# A minibinder against a nuclear transport factor 2 family protein

The surface this binder covers combines a phenylalanine-rich patch, loops bearing proline, valine and isoleucine, and helices that display charged side chains. It belongs to a nuclear transport factor 2 family protein from Actinomycetes.

Target sequence: MTTLVHRFLTAHNGRDLEAVLDCFTDDVDYRDLFFGDFHGRDALRAMFERTFVESAEHYWTVTRAVATPDAIVAEWEFDYTVADSVPSGGGTRLLLPGVSWLELRGGRCFRYREFFDRAATLHAQGIAPAKVAAIVARRSTVRILQPESAMLPS

Starting binder, 65 residues: MEPKVEWFLRRFTDEQLDNPEDYADLPNFIEFAAVVDDEEFMKAYRSSKNREEKVELLVREIYGV

Co-folded model of the target and the binder:
């Protein structure tokens, strides 16, 4: 059943902060590829408040989804306009395709992961190429292994 | 100063602006993640005298404006 991911995206589209937060557990572990990892609803509130300020219009739509009782995997499209308050990217309209993995407990999401082209999106929002590179290098989801470090316990 | 810079002025505390390296790996501080490893930029940033100059440097460096 994919009801939760549709409820989440609908609440986000309506900028209904409390309805968005109600989709998550109090102790949620939420990975946002732009902003980082958030733990708990209070941290997540701050992140969504920023998202709502930095987009002028947005339409986040599930395109495909599969579910078990414990998880939803959803393909989506995020059609949004960068807010005019953002320095160099304001007014730009973007279509961002991505995938989210939501793990459920008691009908709420306790672990959220997302996958999309972070660097392309940051650049399209007007961030200078060298600074996109610096962000993704410091917050890399890819580890460069050295021969000896590759032998360390996982 | 453009209204866009004023929005960024409100986002950060004095503690955060004075110590961006301490926040660069924390969530919601991608602006600091973008700049703290650039030695030349950080020299100019530390030489700035107030919040407004710090934010202006960040915006110019990150967004190319």
């Amino acid at each position: 059943m994919t009801t939760l991911v549709h409820r989440f995206l609908t609440a986000h589209n309506g900028r209904d902060l409390e309805a968005v937060l109600d989709c998550f557990t109090d102790d949620v572990d939420y990975r946002d590829l732009f902003f980082g990892d958030f733990h708990g609803r209070d941290a997540l509130r701050a992140m969504f408040e920023r998202t709502f300020v930095e987009s002028a219009e947005h339409y986040w739509t599930v395109t495909r989804a599969v579910a078990t009782p414990d998880a939803i995997v959803a393909e989506w499209e995020f059609d949004y306009t960068v807010a005019d308050s953002v320095p160099s990217g304001g007014g730009t309209r973007l279509l961002l395709p991505g995938v989210s993995w939501l793990e459920l407990r008691g009908g709420r999401c306790f672990r959220y992961r997302e996958f999309f082209d972070r660097a392309a999106t940051l650049h399209a929002q007007g961030i200078a190429p060298a600074k996109v590179a610096a962000i993704v290098a410091r917050r890399s989801t890819v580890r460069i292994l050295q021969p000896e470090s590759a032998m360390l316990p996982s | 100063m453009e209204p866009k810079v004023e929005w960024f002025l409100r986002r950060f505390t004095d503690e955060q602006l004075d110590n961006p390296e301490d926040y660069a790996d924390l969530p919601n501080f991608i602006e600091f993640a973008a700049v703290v490893d650039d030695e030349e930029f950080m020299k100019a940033y530390r030489s700035s005298k107030n919040r407004e100059e710090k934010v202006e440097l960040l915006v110019r460096e990150i967004y190319g404006v």

All structures and changes in binding described here are computed, and none has been checked by experiment. Each mutant carries one or two swaps and is compared with the baseline, the best design up to that point.

## The binder's central segment and C-terminal helix

What would you expect swapping binder Phe29 to Glu to do to binding, if anything?

Prediction: Probably nothing, and the baseline stays. This loop residue hydrogen-bonds to target Arg139 through its backbone, whereas Glu only grazes target Arg50 and Arg139. The aromatic ring seems to contribute little to the interface.

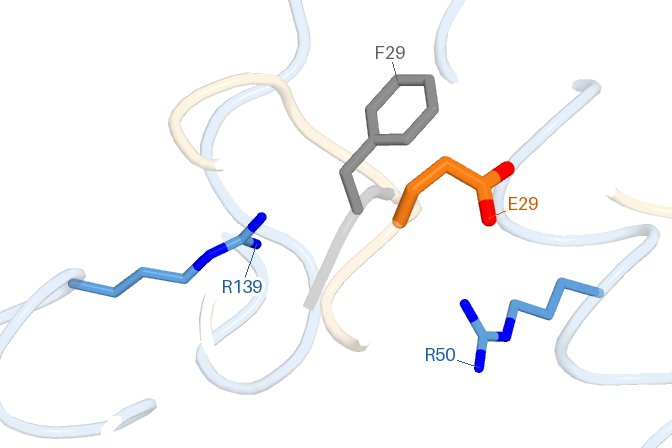
Phe29 to Glu, with the old side chain in gray, the new one in orange, and target Arg50 and Arg139 in blue. Only one of the repeated predictions is pictured each time, with dashes for its possible hydrogen bonds; the text counts only contacts that most of the models share.

Would a mutant with binder Ala34 to Leu and Asp37 to Asn be a stronger or a weaker candidate?

Prediction: Much weaker, it seems, so both swaps are dropped. Ala34 rests against target Ile135, and Asp37 forms a salt bridge with target Arg138. The mutant cannot be placed reliably on the target. Crowding by Leu or loss of the negative charge could be responsible.

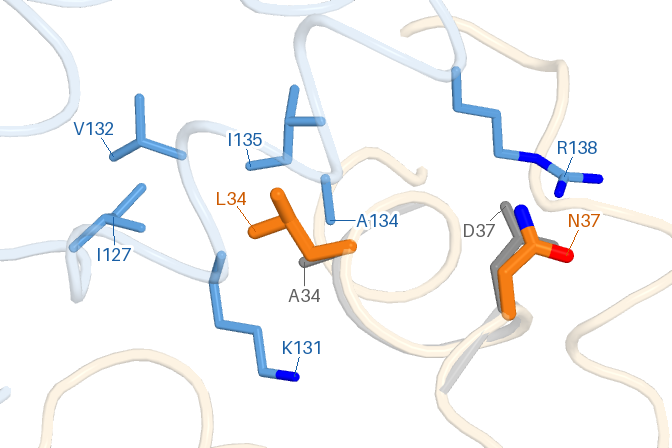
Ala34 to Leu and Asp37 to Asn, laid onto the baseline's pose near target Lys131, Ile135 and Arg138.

Would binder Glu61 to Tyr be preferred over the baseline for engaging the target?

Prediction: No, the baseline is expected to bind better and is retained. Glu61, in the C-terminal helix, lies against target Lys131 and pairs with its charge. Neutral Tyr cannot form that salt bridge, a plausible cause, although the mutant's position on the target is uncertain.

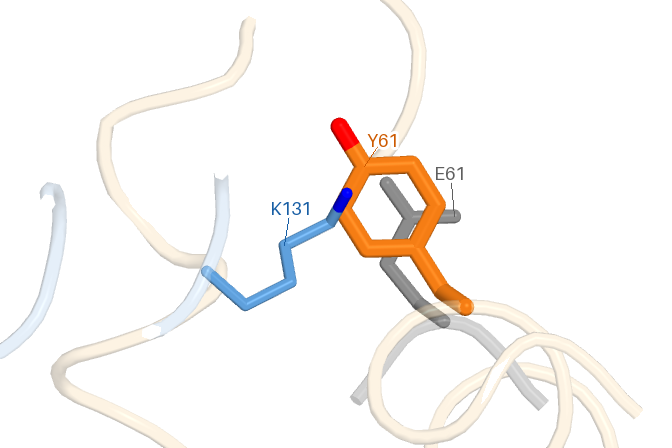
Glu61 to Tyr beside target Lys131.

How does binder Ile62 to Asp alter the modelled interaction?

Prediction: It is diminished, and Ile stays. Ile62 packs against target Ile127, and its backbone hydrogen-bonds to that of target Ala128. No dependable pose emerges for Asp, but putting a charge against a hydrophobic neighbor is likely to be costly.

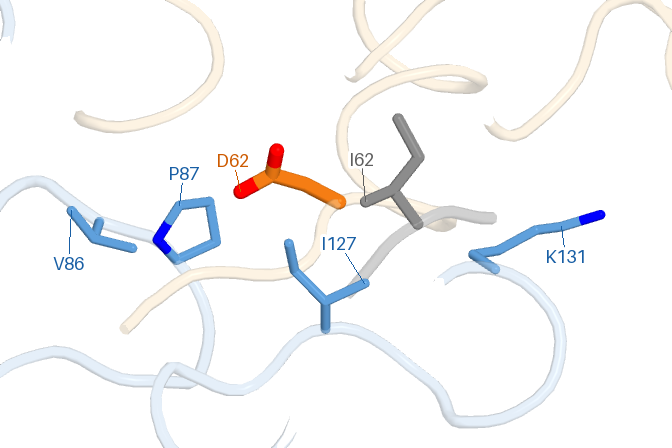
Ile62 to Asp, laid onto the baseline's pose near target Val86, Pro87, Ile127 and Lys131.

## The target helix bearing Arg50 and Glu54

Would binder Trp7 to Tyr be expected to raise or lower binding?

Prediction: Raise it, most likely, and Tyr7 joins the baseline. From the binder's first helix, Trp touches target Val53. Tyr keeps that contact, reaches target Glu54 and Ser85, and hydrogen-bonds to Glu54, while binder Lys4 loses touch with Ser85. A ring tipped with a hydroxyl appears to suit this partly polar spot.

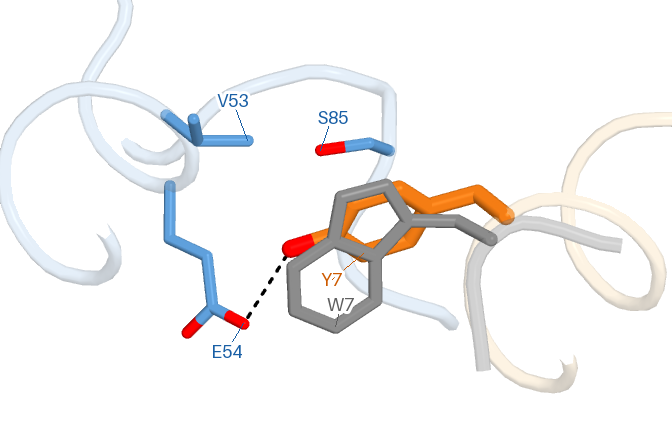
Trp7 to Tyr with target Val53, Glu54 and Ser85.

How is the computed favorability of binding affected by binder Asn28 to Arg together with Glu31 to Gly?

Prediction: It falls sharply, and neither swap is kept. Asn28 makes a backbone hydrogen bond with target Phe35, touches target Phe38 and hydrogen-bonds to target Arg50, which also forms a salt bridge with Glu31. The mutant has no trustworthy pose. Adding a positive charge near Arg50 while removing its partner may explain this, and Gly may also loosen the binder's central helix.

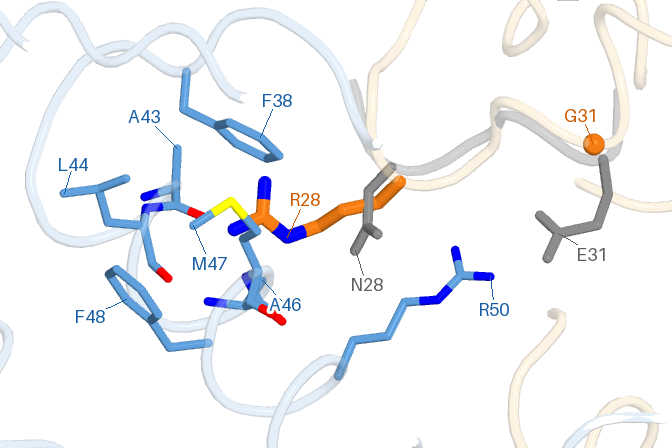
Asn28 to Arg and Glu31 to Gly, laid onto the baseline's pose near target Phe38, Ala46, Met47 and Arg50.

## The target loops around Pro87 and Ile127

What do you expect binder Tyr63 to Arg to do to binding strength?

Prediction: Probably very little, so Tyr stays. From the C-terminal helix, Tyr63 spans target Val86, Pro87, Gly126 and Ile127. Arg retains only Pro87 but adds a hydrogen bond to its backbone. That bond may offset the lost packing, though contacts also shift elsewhere.

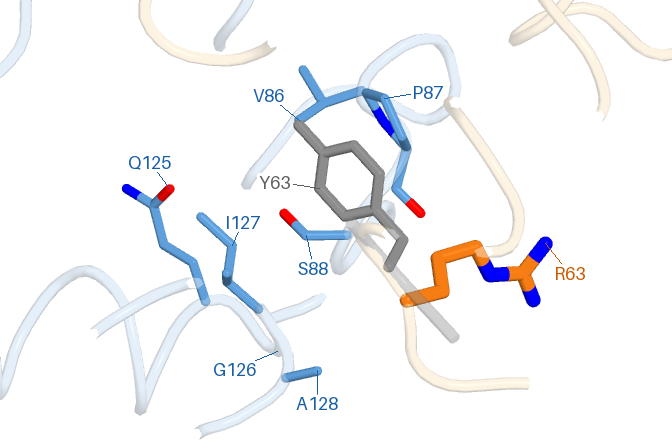
Tyr63 to Arg among target Val86, Pro87, Gly126 and Ile127.

Would binder Tyr63 to His make a stronger or a weaker candidate?

Prediction: Weaker, it seems, and the baseline holds. His touches target Pro87 and hydrogen-bonds to target Ser88, but gives up Val86, Gly126 and Ile127. Binder Val65 also leaves Ser88. Since Arg gives up the same packing as His without a predicted penalty, the contacts do not fully explain the difference.

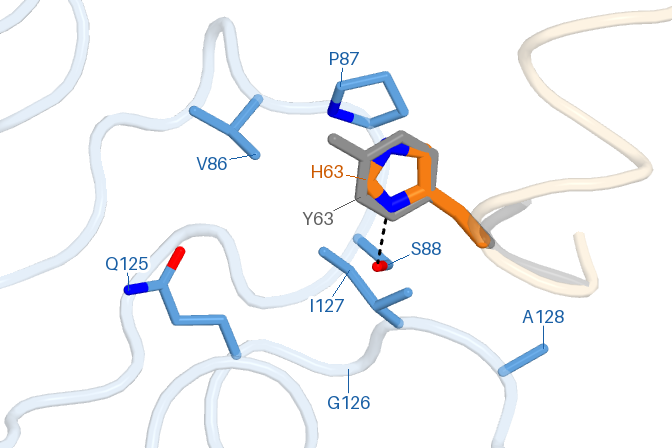
Tyr63 to His among target Val86, Pro87, Ser88 and Ile127.

## Between target Arg50 and Ile127

Would binder Arg11 to Val be preferred over the baseline?

Prediction: No, neither is expected to bind better, and the swap is set aside. Arg11, in the first helix, forms a salt bridge with target Glu54 but also lies against the like-charged target Arg50. Val makes no lasting contact with the target. Losing an attraction and a repulsion together may roughly cancel out.

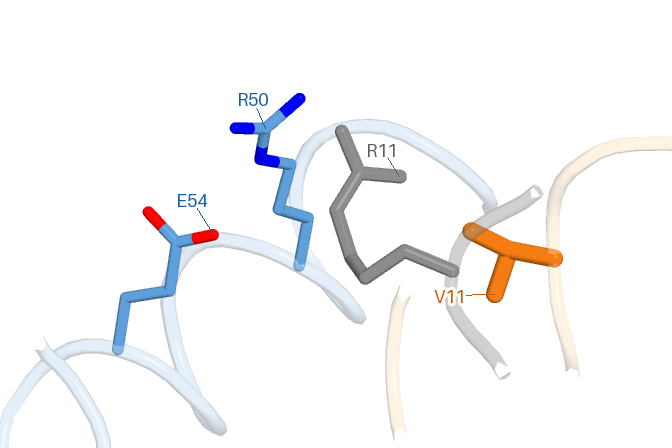
Arg11 to Val near target Arg50 and Glu54.

How do binder Arg11 to Met and Asp37 to Lys together alter the modelled interaction?

Prediction: It is diminished, so both are discarded. Met gives up the salt bridge to target Glu54 but still touches target Arg50, now without a charge conflict. Lys37 replaces the salt bridge to target Arg138 with a close approach of positive charges. That repulsion is the likelier cause, though neither swap is tested alone.

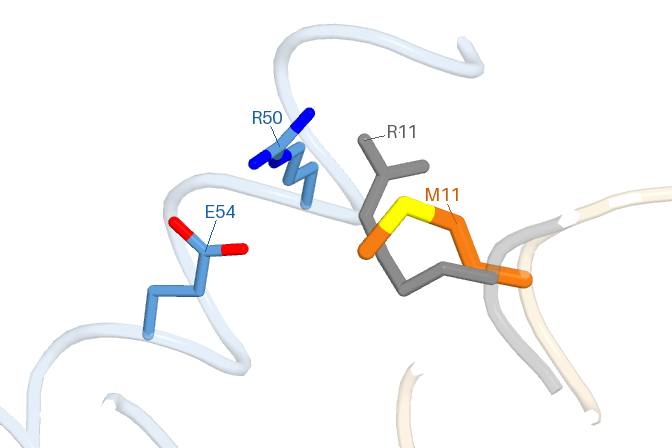
Arg11 to Met near target Arg50 and Glu54.

Relative to the baseline, would you expect binder Arg11 to Leu to raise or lower binding?

Prediction: Most likely raise it, and Leu11 is carried forward. Leu rests against target Arg50 without repelling it, although the salt bridge to target Glu54 goes, as does a hydrogen bond from binder Asn28 to Arg50. The gain plausibly comes from an uncharged side chain that, unlike Val, is long enough to maintain contact.

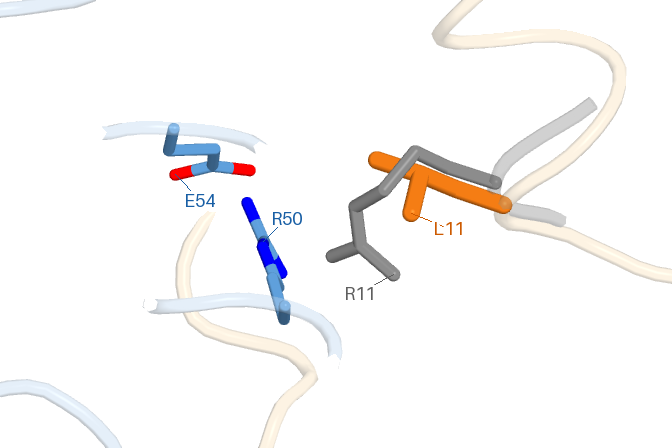
Arg11 to Leu near target Arg50 and Glu54.

How does binder Ile62 to Val affect the computed favorability of binding?

Prediction: It is essentially unaffected, and Ile remains. Val preserves both the packing against target Ile127 and the backbone hydrogen bond to target Ala128. Taken with the Asp mutant, this suggests that hydrophobic character matters more here than exact size.

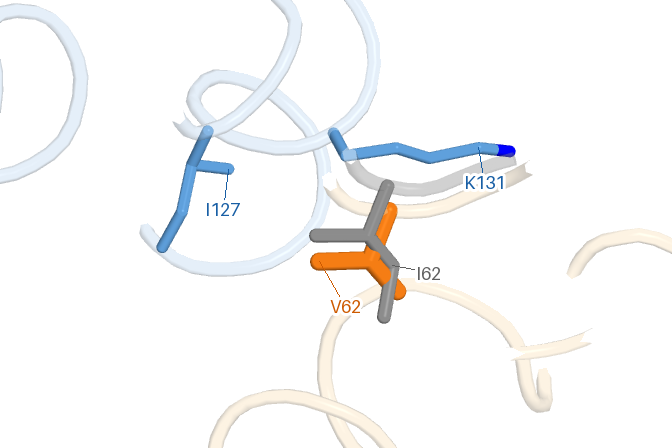
Ile62 to Val beside target Ile127 and Lys131.

What, if anything, would you expect binder Glu31 to Lys to do to binding?

Prediction: Probably weaken it greatly, so Glu stays. The salt bridge to target Arg50 gives way to one with target Glu54. Meanwhile, binder Pro27 slips off target Gly36 and Asp37, and binder Ile30 trades target Phe35 for Ile135 and Arg139. The salt bridges are apparently not interchangeable, perhaps because pairing with Arg50 helps seat this whole segment.

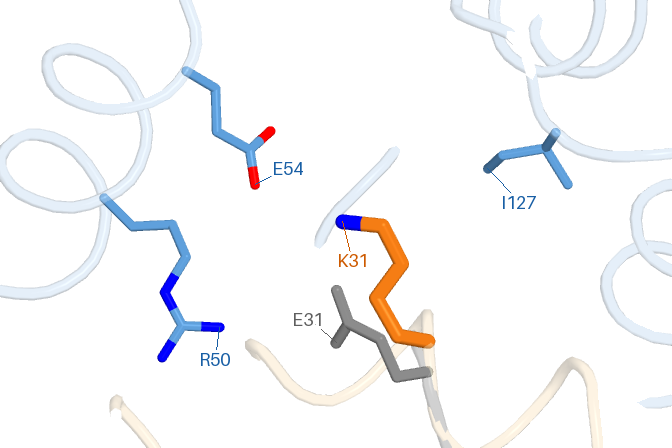
Glu31 to Lys with target Arg50, Glu54 and Ile127.

## The target's phenylalanine patch and its surroundings

Would binder Lys4 to Tyr with Asn28 to Leu give a stronger or a weaker candidate?

Prediction: Stronger, it seems, and both enter the baseline. Tyr4, in the first helix, touches target Pro87 as Lys does. Leu28 keeps the loop's backbone hydrogen bonds to target Phe35 and Arg50, and extends its packing from target Phe38 to Phe35, Ala46 and Met47. Filling this hydrophobic hollow is an attractive explanation, but Tyr4 may contribute too.

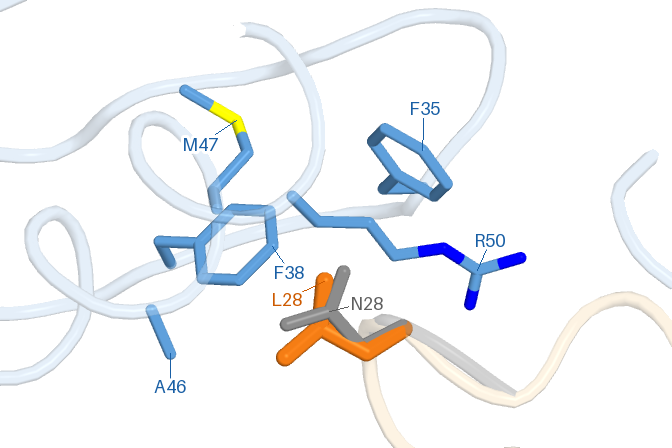
Asn28 to Leu among target Phe35, Phe38, Ala46, Met47 and Arg50.

Would binder Phe8 to Leu with Ala33 to Trp be preferred over the baseline?

Prediction: Yes, it is expected to bind better and becomes the baseline. Leu8 loses Phe's contact with target Pro87 and only brushes target Arg50. In the central helix, Ala33 touches just target Arg139, while Trp also reaches target Phe34 and Phe35. Binder Tyr4 gains hydrogen bonds to target Arg50 and Glu54 as binder Tyr7 releases Glu54 and Ser85. The aromatic packing, the rearranged first-helix contacts or both may help.

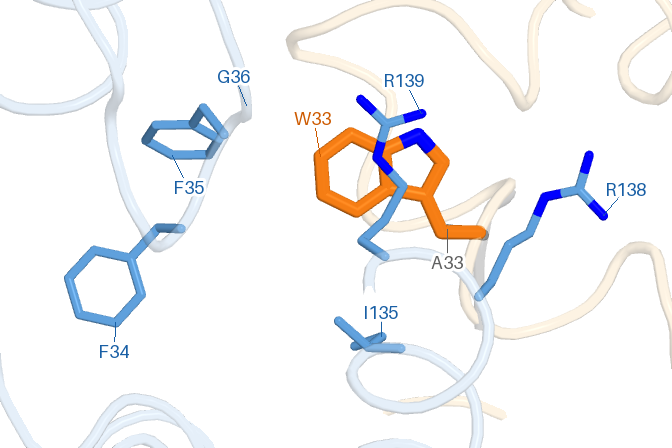
Ala33 to Trp with target Phe34, Phe35 and Arg139.

How does binder Pro27 to Tyr change the modelled interaction?

Prediction: It is diminished, and Pro is retained. Both side chains lie against target Gly36, Asp37 and Phe38, and Tyr adds target Ala43, so the contacts do not account for the loss. Proline's rigidity may help shape this binder loop.

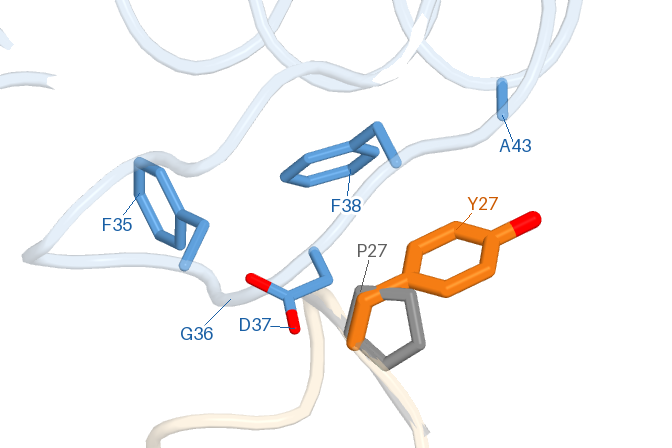
Pro27 to Tyr beside target Gly36, Asp37, Phe38 and Ala43.

Would binder Glu31 to Tyr with Trp33 to Ala be expected to raise or lower binding?

Prediction: Lower it, most likely, so the baseline stands. Tyr31 loses the salt bridge to target Arg50 and merely skims that residue and target Ile127. Ala33 keeps target Arg139 but cannot reach target Phe34 or Phe35. Either loss could matter, and this mutant does not separate them.

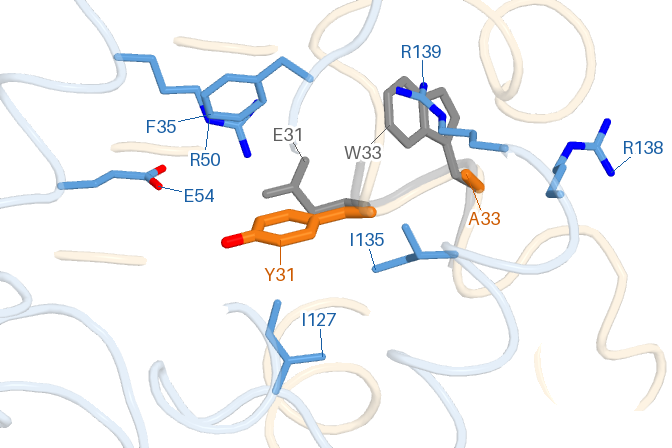
Trp33 to Ala and Glu31 to Tyr with target Phe35, Arg50, Ile127 and Arg139.

How is the computed favorability of binding affected by binder Ala24 to Glu with Tyr63 to Ile?

Prediction: It drops steeply, and neither swap is adopted. In the binder's loop, Glu24 exchanges Ala's backbone hydrogen bond to target Arg138 for packing and a salt bridge. Ile63 holds target Pro87 and Ser88 but loses Val86, Gly126 and Ile127. Binder Pro27 and Trp33 also lose touch with target Gly36 and Phe34, respectively. The scattered losses may outweigh the new bridge, but neither swap can be singled out.

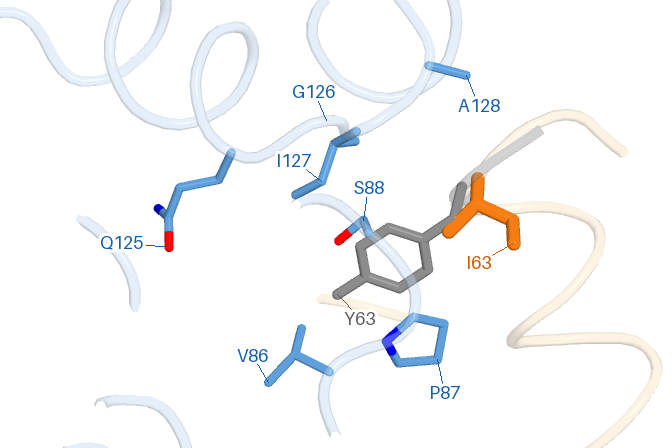
Tyr63 to Ile among target Val86, Pro87, Ser88, Gly126 and Ile127.

## The whole interface

The best design carries Lys4 to Tyr, Trp7 to Tyr, Phe8 to Leu, Arg11 to Leu, Asn28 to Leu and Ala33 to Trp. It is predicted to bind far better than the starting binder, and its interface is modelled with confidence.

Final sequence: MEPYVEYLLRLFTDEQLDNPEDYADLPLFIEFWAVVDDEEFMKAYRSSKNREEKVELLVREIYGV

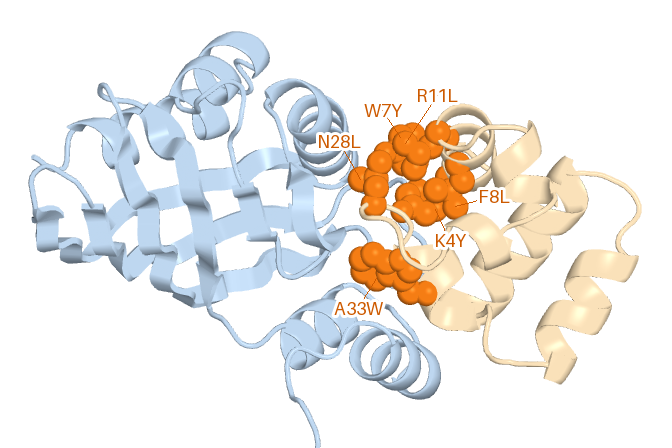
The final complex, with the target in pale blue, the binder in pale orange, and side chains that differ from the start as orange spheres.

The predictions favor a binder that covers the target's phenylalanine patch with hydrophobic side chains: Pro27, Leu28, Ile30 and Trp33. The evidence for Leu28 and Trp33 comes from paired swaps, so their individual shares are uncertain.

Around that patch, they favor acidic binder residues facing the target's positive charges: Glu31 opposite Arg50, Glu61 opposite Lys131 and, on less direct evidence, Asp37 opposite Arg138. On the binder's first helix, they favor uncharged Leu11 against target Arg50, with Tyr7, and possibly Tyr4, near target Val53 and Glu54. At the target's loops, binder position 62 does well with Ile or Val, and position 63 with a long side chain such as Tyr or Arg.

The predictions argue against positive charges near the target's arginines, Asp at binder position 62, shorter side chains at 63 and Tyr in place of Pro27. They also caution against valuing a new salt bridge or contact before checking what is lost to make it.